# Designing a minibinder against a bacterial HPt domain

Our target was an HPt domain-containing protein from bacteria.

Target sequence: MNLKDALELAGVDYEMTLNRFSNNAMLLERFVKKFPNDKTFEELDAAVGDKRYGDVERSAHTLKGIAANLGFQYLSDLSAEVVNLVRSDHYDKDNIGIAFSRVAEEYEKVVSCVNRLD

Starting binder sequence: MRLSEAERRARKRREIRERIGDLFFEAFEIALELAEEALATKKLSPEKREQVNKAKSLLERILKGDPEIDEEELRELEDNPDILSKLLKVILN

The two are predicted to dock like this:
Amino acid sequence: MNLKDALELAGVDYEMTLNRFSNNAMLLERFVKKFPNDKTFEELDAAVGDKRYGDVERSAHTLKGIAANLGFQYLSDLSAEVVNLVRSDHYDKDNIGIAFSRVAEEYEKVVSCVNRLD
Amino acid sequence: MRLSEAERRARKRREIRERIGDLFFEAFEIALELAEEALATKKLSPEKREQVNKAKSLLERILKGDPEIDEEELRELEDNPDILSKLLKVILN
Repeated sequence: MNLKDALELAGVDYEMTLNRFSNNAMLLERFVKKFPNDKTFEELDAAVGDKRYGDVERSAHTLKGIAANLGFQYLSDLSAEVVNLVRSDHYDKDNIGIAFSRVAEEYEKVVSCVNRLD
Repeated sequence: MRLSEAERRARKRREIRERIGDLFFEAFEIALELAEEALATKKLSPEKREQVNKAKSLLERILKGDPEIDEEELRELEDNPDILSKLLKVILN
């Protein structure tokens, strides 16, 4: 599957995202192919499971930034929700877990789409 | 105990990488390579060459761990997703 088709399958606005990379499709593809191997999601998953909420905040914030830059906007928005919940004065552990499950579901979809690249 | 300049830079570099994440740090490494390539291979106007040199200098500060990078600047690197895009537009445009 070519880059445009794979990213559009993942819900990416391809033209806007490509413009962010100065219309250099080879450069965009290089970063998109690195995304499944980046350890930020793995670290977030572990931090949520261990209830290490400082590490949850850091990893979710990083994932939000990475996802936004690559055009995975829904994944970025879901990651931002985790950040906001952890930063609240009276966060609810069940709400953090629910927000993270949405991140995990979207992450798996995005990675499945990216893995269709040749 | 007083740290050498090299030790201070190494500590700052690790701090930056931990704060912004491995993927962004690698993205800055690639941007530096592209800036060096542009300066070496492209015909650039004097204005454009200055812009690319400024982008290169910022990337070198980040990647070599300039000890003068303070908490405010680190927060800007963490929180501003447009930094990479702006650097790439300068370098590749």

None of these binders was made or tested in a laboratory, so every structure and outcome here is a prediction.

## 1. Ile30Thr

Let's begin on the binder's second helix, where Ile30 rested against the target's Arg30 and Phe31. With threonine there, predicted binding was stronger, and this variant became the reference, the design to build on and compare against.

Thr30 kept only the Phe31 contact. Farther away, binder Lys89 gained a hydrogen bond to target Asn19, while backbone hydrogen bonds to target Ser22 disappeared. Perhaps a smaller, partly polar side chain suited this spot between a ring and a charge.

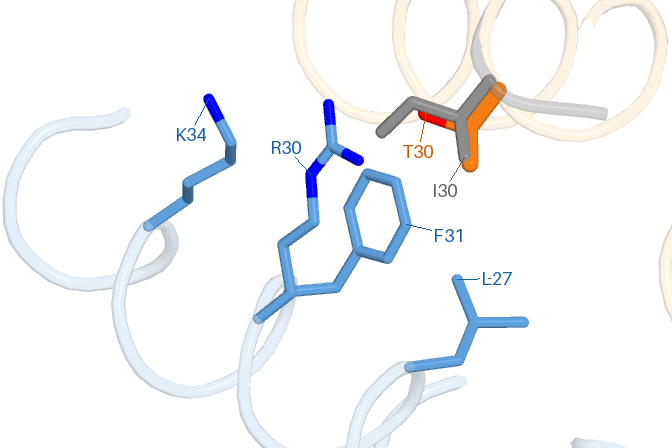
Ile30Thr, with the old side chain in gray, the new one in orange, and target Leu27, Arg30, Phe31 and Lys34 in blue. Dashes in these pictures mark polar contacts in a single prediction; the description keeps to bonds found in a majority of the models.

## 2. Arg14Glu

On the binder's first helix, Arg14 had no lasting contact with the target. Reversing its charge left predicted binding about the same, and the reference stayed. Glutamate found no partner either, which probably explains the indifference.

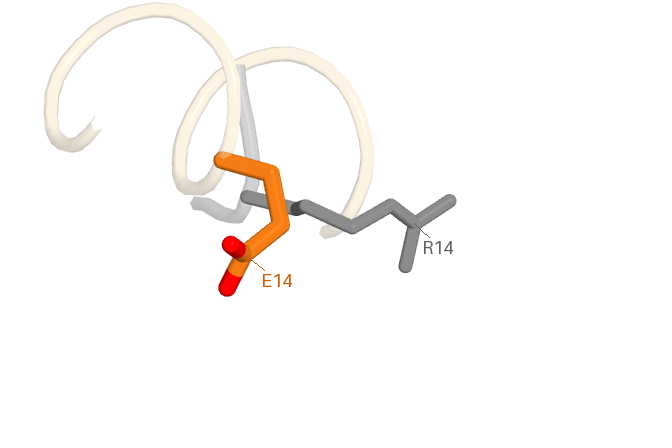
Arg14Glu, with no target residue near enough to draw.

## 3. Ile20Leu/Asp70Thr

Binder Ile20, also on helix 1, grazed target Thr62, while Asp70 sat in a binder loop with no steady partner. The score hardly distinguished this variant from the reference, and neither swap was kept. Leu20 brushed target Thr62 and Ile66, and Thr70 remained unengaged.

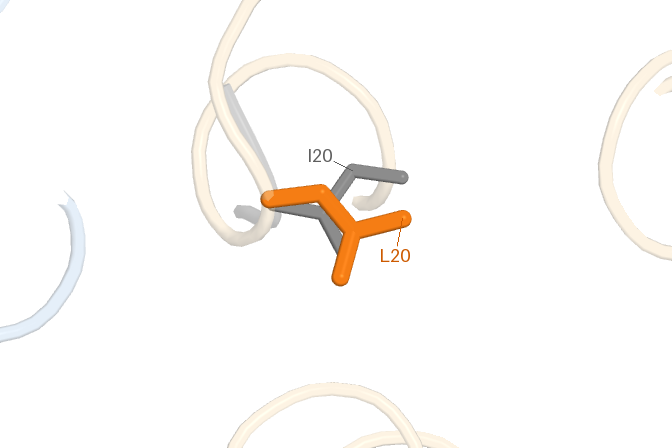
Ile20Leu, with no target residue close enough to appear.

## 4. Glu18Asp/Ile83Val

Here two binder side chains were shortened: Glu18, which skimmed target Arg58 from helix 1, and Ile83 on helix 5, which had no regular contact. Predicted binding was essentially unchanged, so the reference stood. Asp18 only brushed target Arg58 and Thr62, and Val83 gained nothing, suggesting that both were peripheral.

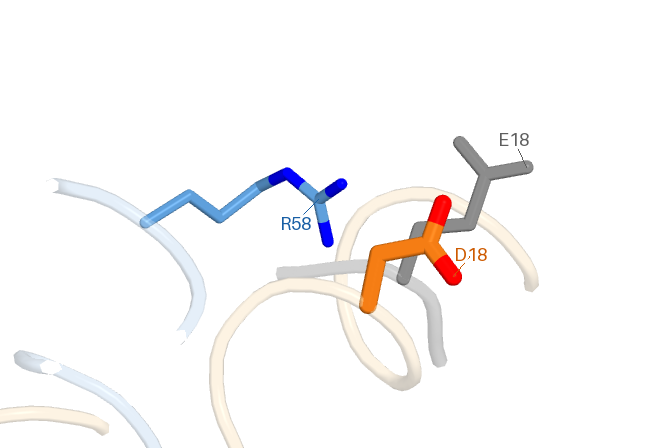
Glu18Asp beside target Arg58.

## 5. Glu26Asp/Glu78Lys

Now consider binder Glu26 on helix 2, which formed a salt bridge with target Lys34, and Glu78 on helix 4, which lightly touched target His61. The swaps were predicted to destabilize the complex and were dropped.

Yet Asp26 kept the bridge, and Lys78 settled against His61. The contacts alone did not explain the loss.

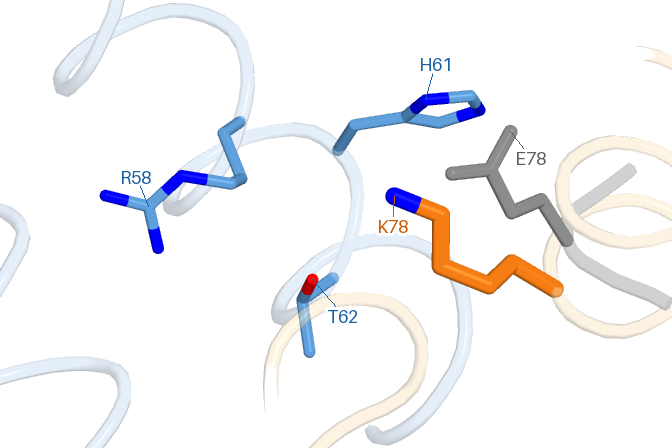
Glu78Lys with target Arg58, His61 and Thr62.

## 6. Arg19Leu/Leu92Ser

Binder Arg19 just reached target Thr62 from helix 1, and Leu92 leaned on target Ser22 from helix 5. Predicted binding was far weaker, and the variant was set aside.

Leu19 made a backbone hydrogen bond to Thr62, but Ser92 scarcely reached Ser22. Losing leucine's bulk against that target loop may have hurt, although removing the arginine could also have been responsible.

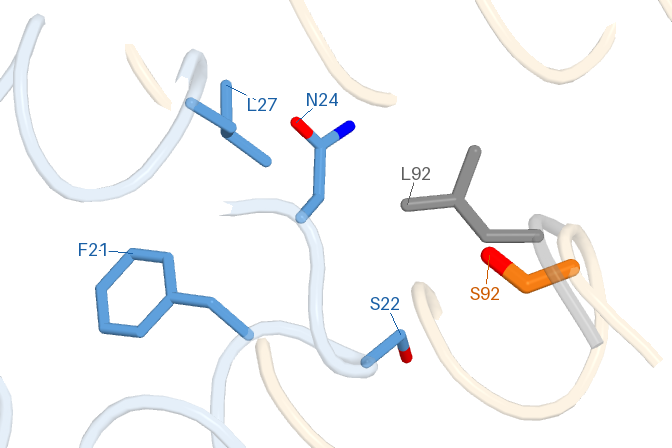
Leu92Ser with target Phe21, Ser22, Asn24 and Leu27.

## 7. Arg8Lys/Glu78Gln/Leu88Phe

Three binder positions changed together. Arg8 on helix 1 had no steady contact, Glu78 grazed target His61, and Leu88 on helix 5 lay against target Phe21 and Leu27. This variant was superior by the score and became the reference.

Lys8 stayed unengaged, Gln78 packed against His61, and Phe88 kept both of leucine's partners. Binder Lys89 also gained packing on target Ser22, while binder Leu23 lost target Ile66. An aromatic ring plausibly covered the hydrophobic patch more fully, but we cannot separate its contribution from the others.

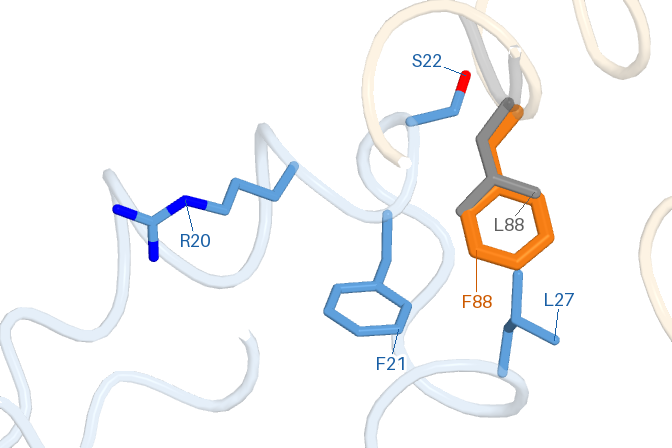
Leu88Phe among target Arg20, Phe21, Ser22 and Leu27.

## 8. Glu26Val/Leu84Ser

Recall that binder Glu26 paired with target Lys34. Leu84, on binder helix 5, made only glancing contact with target Asn69. Together these swaps were predicted to destabilize the complex severely, and neither was retained.

Ser84 still grazed Asn69, but Val26 had no steady partner, and binder Leu23 and Thr30 lost their packing on target Asp38 and Phe31, respectively. The missing salt bridge was a likely cause, though it was not isolated.

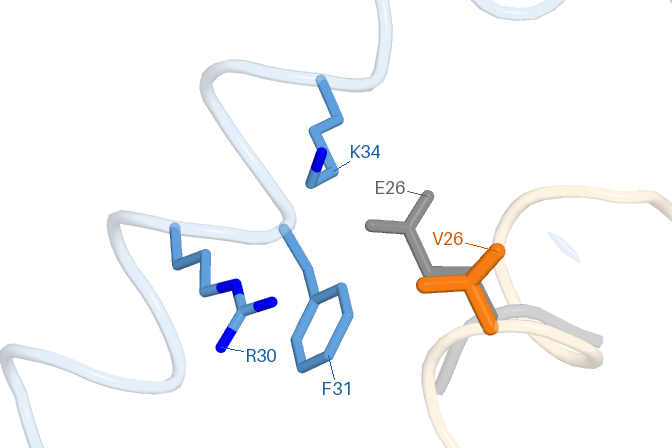
Glu26Val facing target Arg30, Phe31 and Lys34.

## 9. Leu84Pro

This time binder Leu84, with its light touch on target Asn69, changed alone. Predicted binding became much weaker, leaving the reference in place.

Pro84 had no steady contact. Some packing appeared on target Gly65 and Ile66, but binder Lys89 lost its packing on target Asn19, and binder Asn93 lost a hydrogen bond to target Ser22. Proline lacks the backbone hydrogen that helices use, so it may have distorted helix 5.

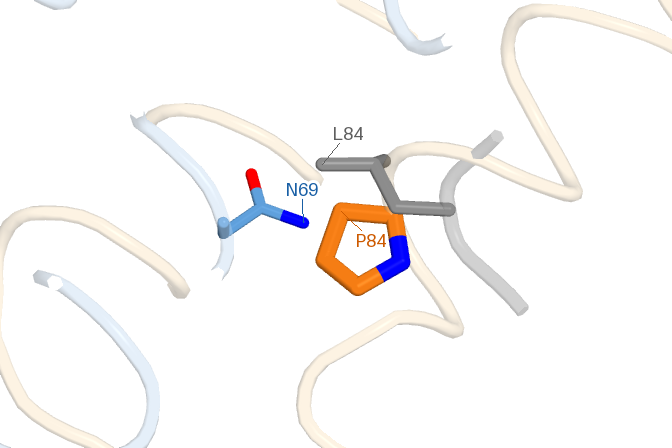
Leu84Pro near target Asn69.

## 10. Asp22Lys

Binder Asp22, on helix 2, brushed another acid, target Asp38. What did reversing the charge do? The variant was about level by the score and was not adopted. Lys22 also merely brushed Asp38, so the opposite charges apparently never formed a useful pair.

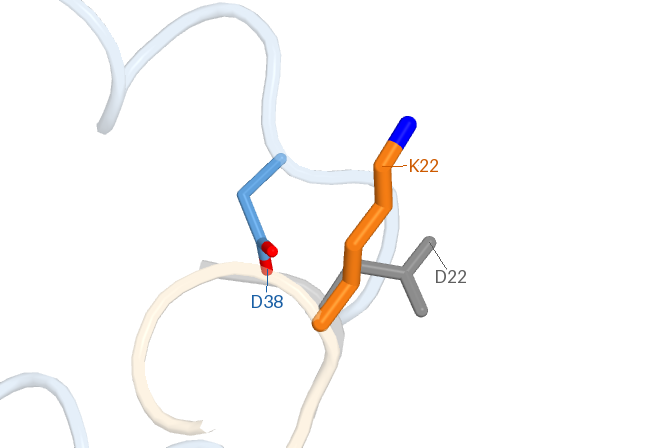
Asp22Lys near target Asp38.

## 11. Arg19Gln/Leu34Ile

In this reference, binder Arg19 made a backbone hydrogen bond to target Thr62, and Leu34 on helix 2 skimmed target Leu27. The variant was far inferior by the score and was discarded.

Gln19 preserved the bond, while Ile34 lost touch with the target. Packing appeared on target His61, Gly65 and Ile66, but binder Lys89 and Asn93 let go of target Ser22. The binder may have shifted at that loop's expense, through either swap.

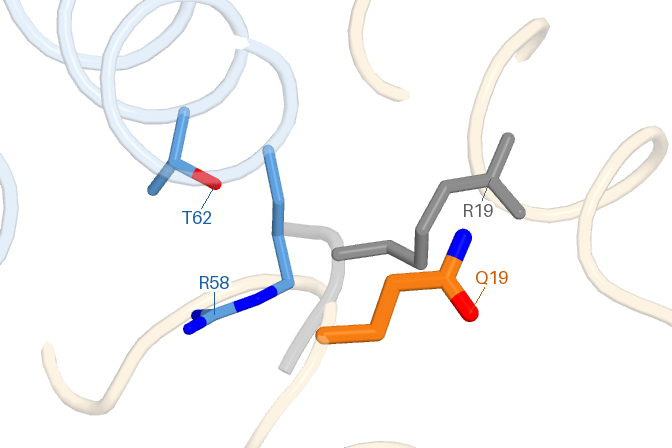
Arg19Gln with target Arg58 and Thr62.

## 12. Glu26Ala/Thr30Ser

These binder residues lay a helical turn apart, Glu26 bridging to target Lys34 and Thr30 resting on target Phe31. Trimming both made predicted binding far weaker, and the reference held.

Ser30 kept Phe31 and added a hydrogen bond to target Arg30, whereas Ala26 only grazed Phe31. Suspicion again fell on the lost salt bridge.

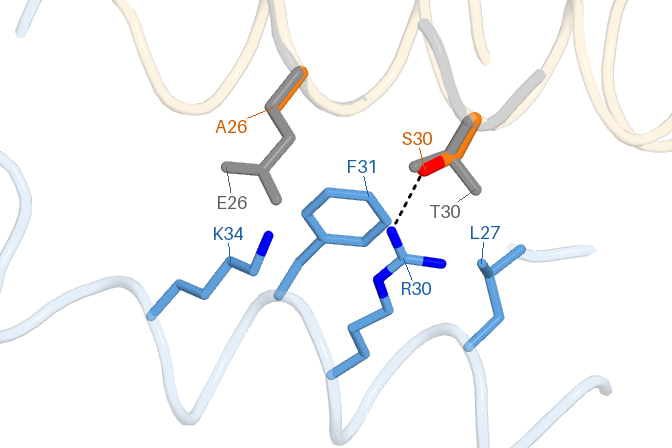
Glu26Ala/Thr30Ser with target Leu27, Arg30, Phe31 and Lys34.

## 13. Glu26Pro

Next, the binder's partner for target Lys34 was replaced on its own. The swap was predicted to destabilize the complex greatly and was rejected.

No reliable bound arrangement emerged, so we have no new contacts to read. Proline removed the charge and probably disturbed helix 2 as well.

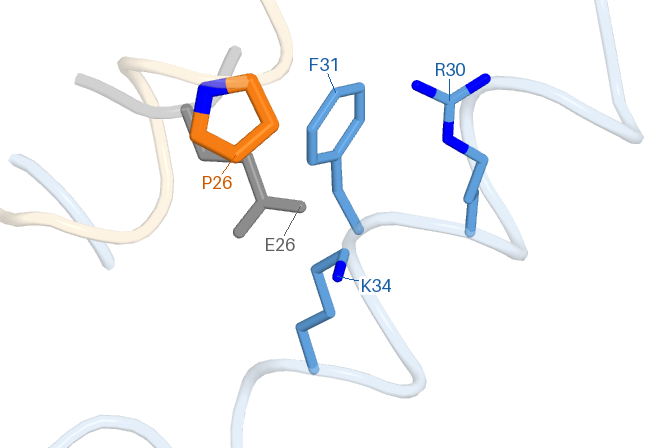
Glu26Pro with target Arg30, Phe31 and Lys34.

## 14. Arg19Tyr/Gln78Leu

Binder Arg19 had its backbone bond to target Thr62, and Gln78 lay against target His61. Predicted binding was weaker with this pair, which was not carried forward.

Tyr19 kept the bond and packed on target Arg58, while Leu78 reached both His61 and Thr62. But binder Lys89 and Asn93 again lost target Ser22, which may have outweighed the added packing.

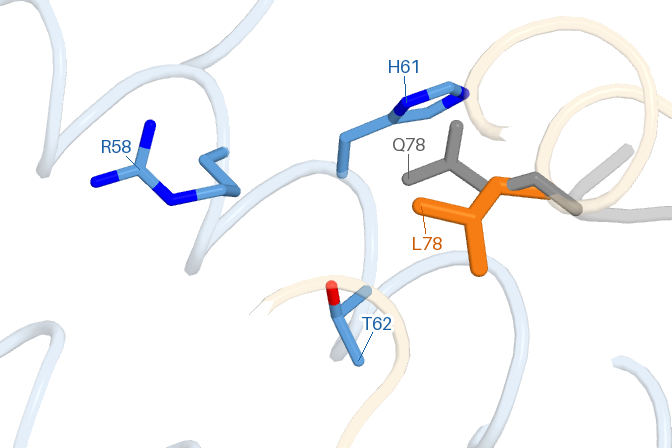
Gln78Leu beside target Arg58, His61 and Thr62.

## 15. Ile20Leu/Phe24Ser

Binder Ile20 lightly touched target Thr62 and Ile66, and Phe24 on helix 2 pressed against target Asn69. The swaps were predicted to stabilize the complex, and both entered the reference.

Leu20 kept the same light contacts. Ser24 hydrogen-bonded to Asn69, and binder Pro81 gained packing on target Arg20 and Ala68. A small hydroxyl plausibly suited the asparagine's amide and let helix 5 settle closer. Ile20Leu had made little difference in variant 3, which points toward the serine without proving it.

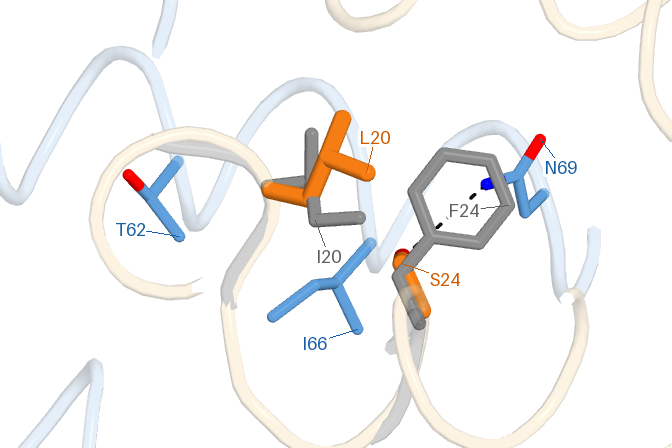
Ile20Leu/Phe24Ser with target Thr62, Ile66 and Asn69.

## 16. Leu20Lys

Binder Leu20 only skimmed target Thr62 and Ile66. With lysine in its place, predicted binding was much weaker, so leucine stayed.

Lys20 touched the same residues, but look at its neighbors on the binder: Ser24 lost its bond to target Asn69, and Glu26 lost a salt bridge to target Arg30 and packing on target Phe31. Leucine may have helped position helix 2 in a way a charged side chain could not.

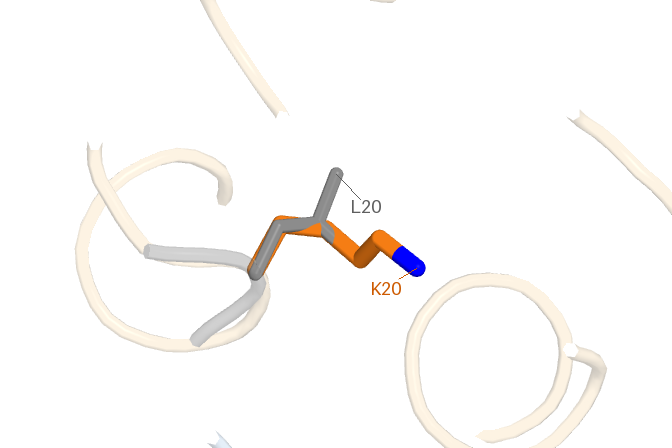
Leu20Lys, with no target residue within drawing distance.

## 17. Leu20His/Phe88Leu/Lys89Pro

On the binder, Leu20 grazed target Thr62 and Ile66, and Phe88 covered target Phe21 and Leu27. Lys89 hydrogen-bonded to target Asn19 and lay against both it and Ser22. By the score this variant was far inferior, and it went no further.

His20 and Leu88 kept their predecessors' partners, but Pro89 only brushed target Arg20 and Ser22. Binder Ser24 and Glu26 suffered the same losses as in variant 16. Both a polar residue at 20 and a proline in helix 5 were plausible causes.

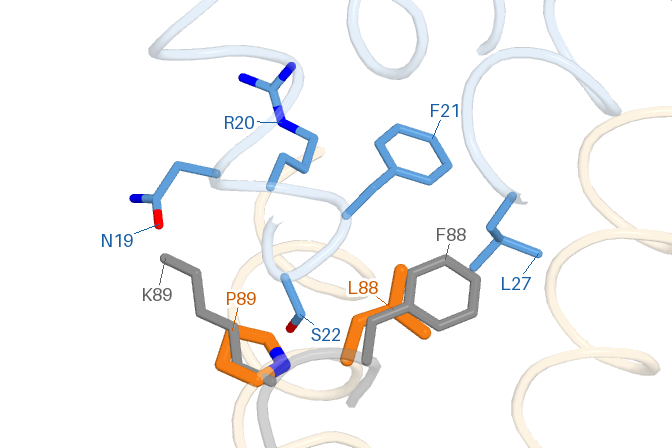
Phe88Leu/Lys89Pro with target Asn19, Arg20, Phe21, Ser22 and Leu27.

## 18. Leu20Phe/Leu34Tyr

Two binder leucines with light contacts became aromatic: Leu20 near target Thr62 and Ile66, and Leu34 near target Leu27. Predicted binding was weaker, and the reference remained.

Phe20 still touched lightly, Tyr34 packed on Leu27, and binder Asp82 gained a salt bridge to target Arg20. However, binder Ser24, Asp79 and Pro81 lost contacts with target Asn69, Lys64 and Arg20, respectively. The added bulk may have changed how the binder sat.

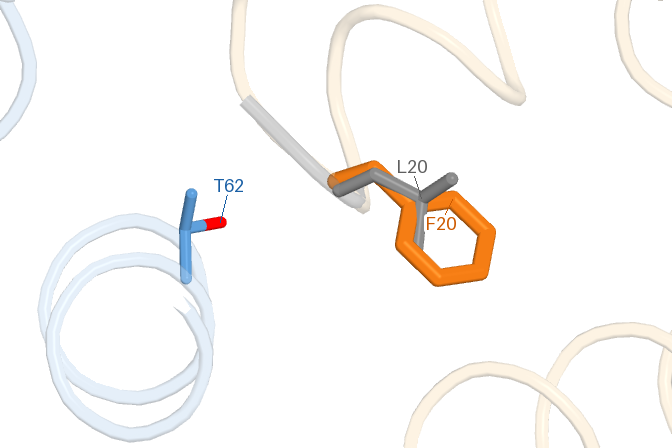
Leu20Phe near target Thr62.

## 19. Leu23Met/Asp79Ala

From helix 2, binder Leu23 nestled among target Phe31, Lys34, Phe35 and Asp38, with a backbone hydrogen bond to the last. From helix 4, binder Asp79 packed against and hydrogen-bonded to target His61 and formed a salt bridge with target Lys64. Replacing both was predicted to destabilize the complex sharply, and the reference was kept.

Met23 traded Lys34 for target Ile66 and Leu70, while Ala79 merely grazed target His61 and Gly65. Binder Ser24 also lost its hydrogen bond. Removing aspartate's polar interactions was probably costly, though methionine may have contributed.

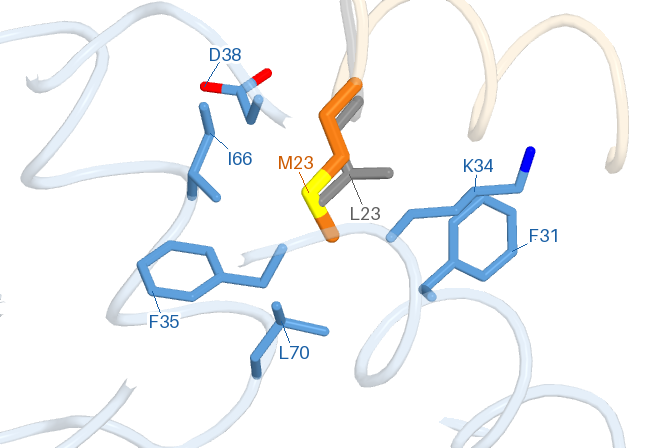
Leu23Met among target Phe31, Lys34, Phe35, Asp38, Ile66 and Leu70.

## What this target wants from a binder

The best design overall was variant 15, carrying Arg8Lys/Ile20Leu/Phe24Ser/Ile30Thr/Glu78Gln/Leu88Phe. Its predicted binding was far stronger than the starting binder's, and its interface was modelled with confidence.

Final binder sequence: MRLSEAEKRARKRREIRERLGDLSFEAFETALELAEEALATKKLSPEKREQVNKAKSLLERILKGDPEIDEEELRELQDNPDILSKLFKVILN

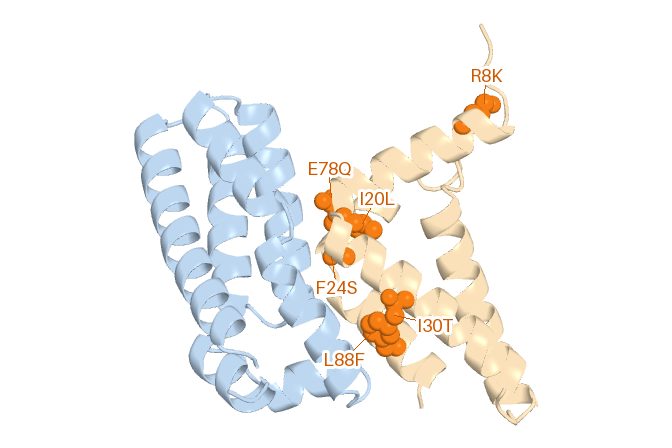
The whole final complex, with the target in pale blue, the binder in pale orange, and side chains that differ from the start as orange spheres.

So what did the predictions favor? On binder helix 2, they favored hydrophobic Leu23 against target Phe31 and Phe35, with small Ala27 and Thr30 beside Phe31. Polar contacts surrounded that patch: binder Ser24 bonded to target Asn69, Thr30 to target Arg30, and Glu26 bridged to target Arg30 and Lys34. Every variant that replaced Glu26 was inferior by the score.

On binder helix 4, the favored design placed Gln78 and acidic Asp79 against target His61, with the acid also pairing with target Lys64. On helix 5, Pro81 and Ser85 met target Arg20, hydrophobic Phe88 covered target Phe21 and Leu27, and the long side chains of Lys89 and Leu92 held the region around target Ser22. On helix 1, the predictions favored keeping Arg19 and an aliphatic residue at 20.

They argued against new prolines in helices 2 and 5, against charged, polar or aromatic residues at binder position 20, and against giving up the acids at 26 and 79, though much of that evidence came from combined swaps. Extra packing did not make predicted binding stronger in the variants that loosened the binder's hold on Ser22 and Asn19 together, or gave up its hydrogen bond to target Asn69.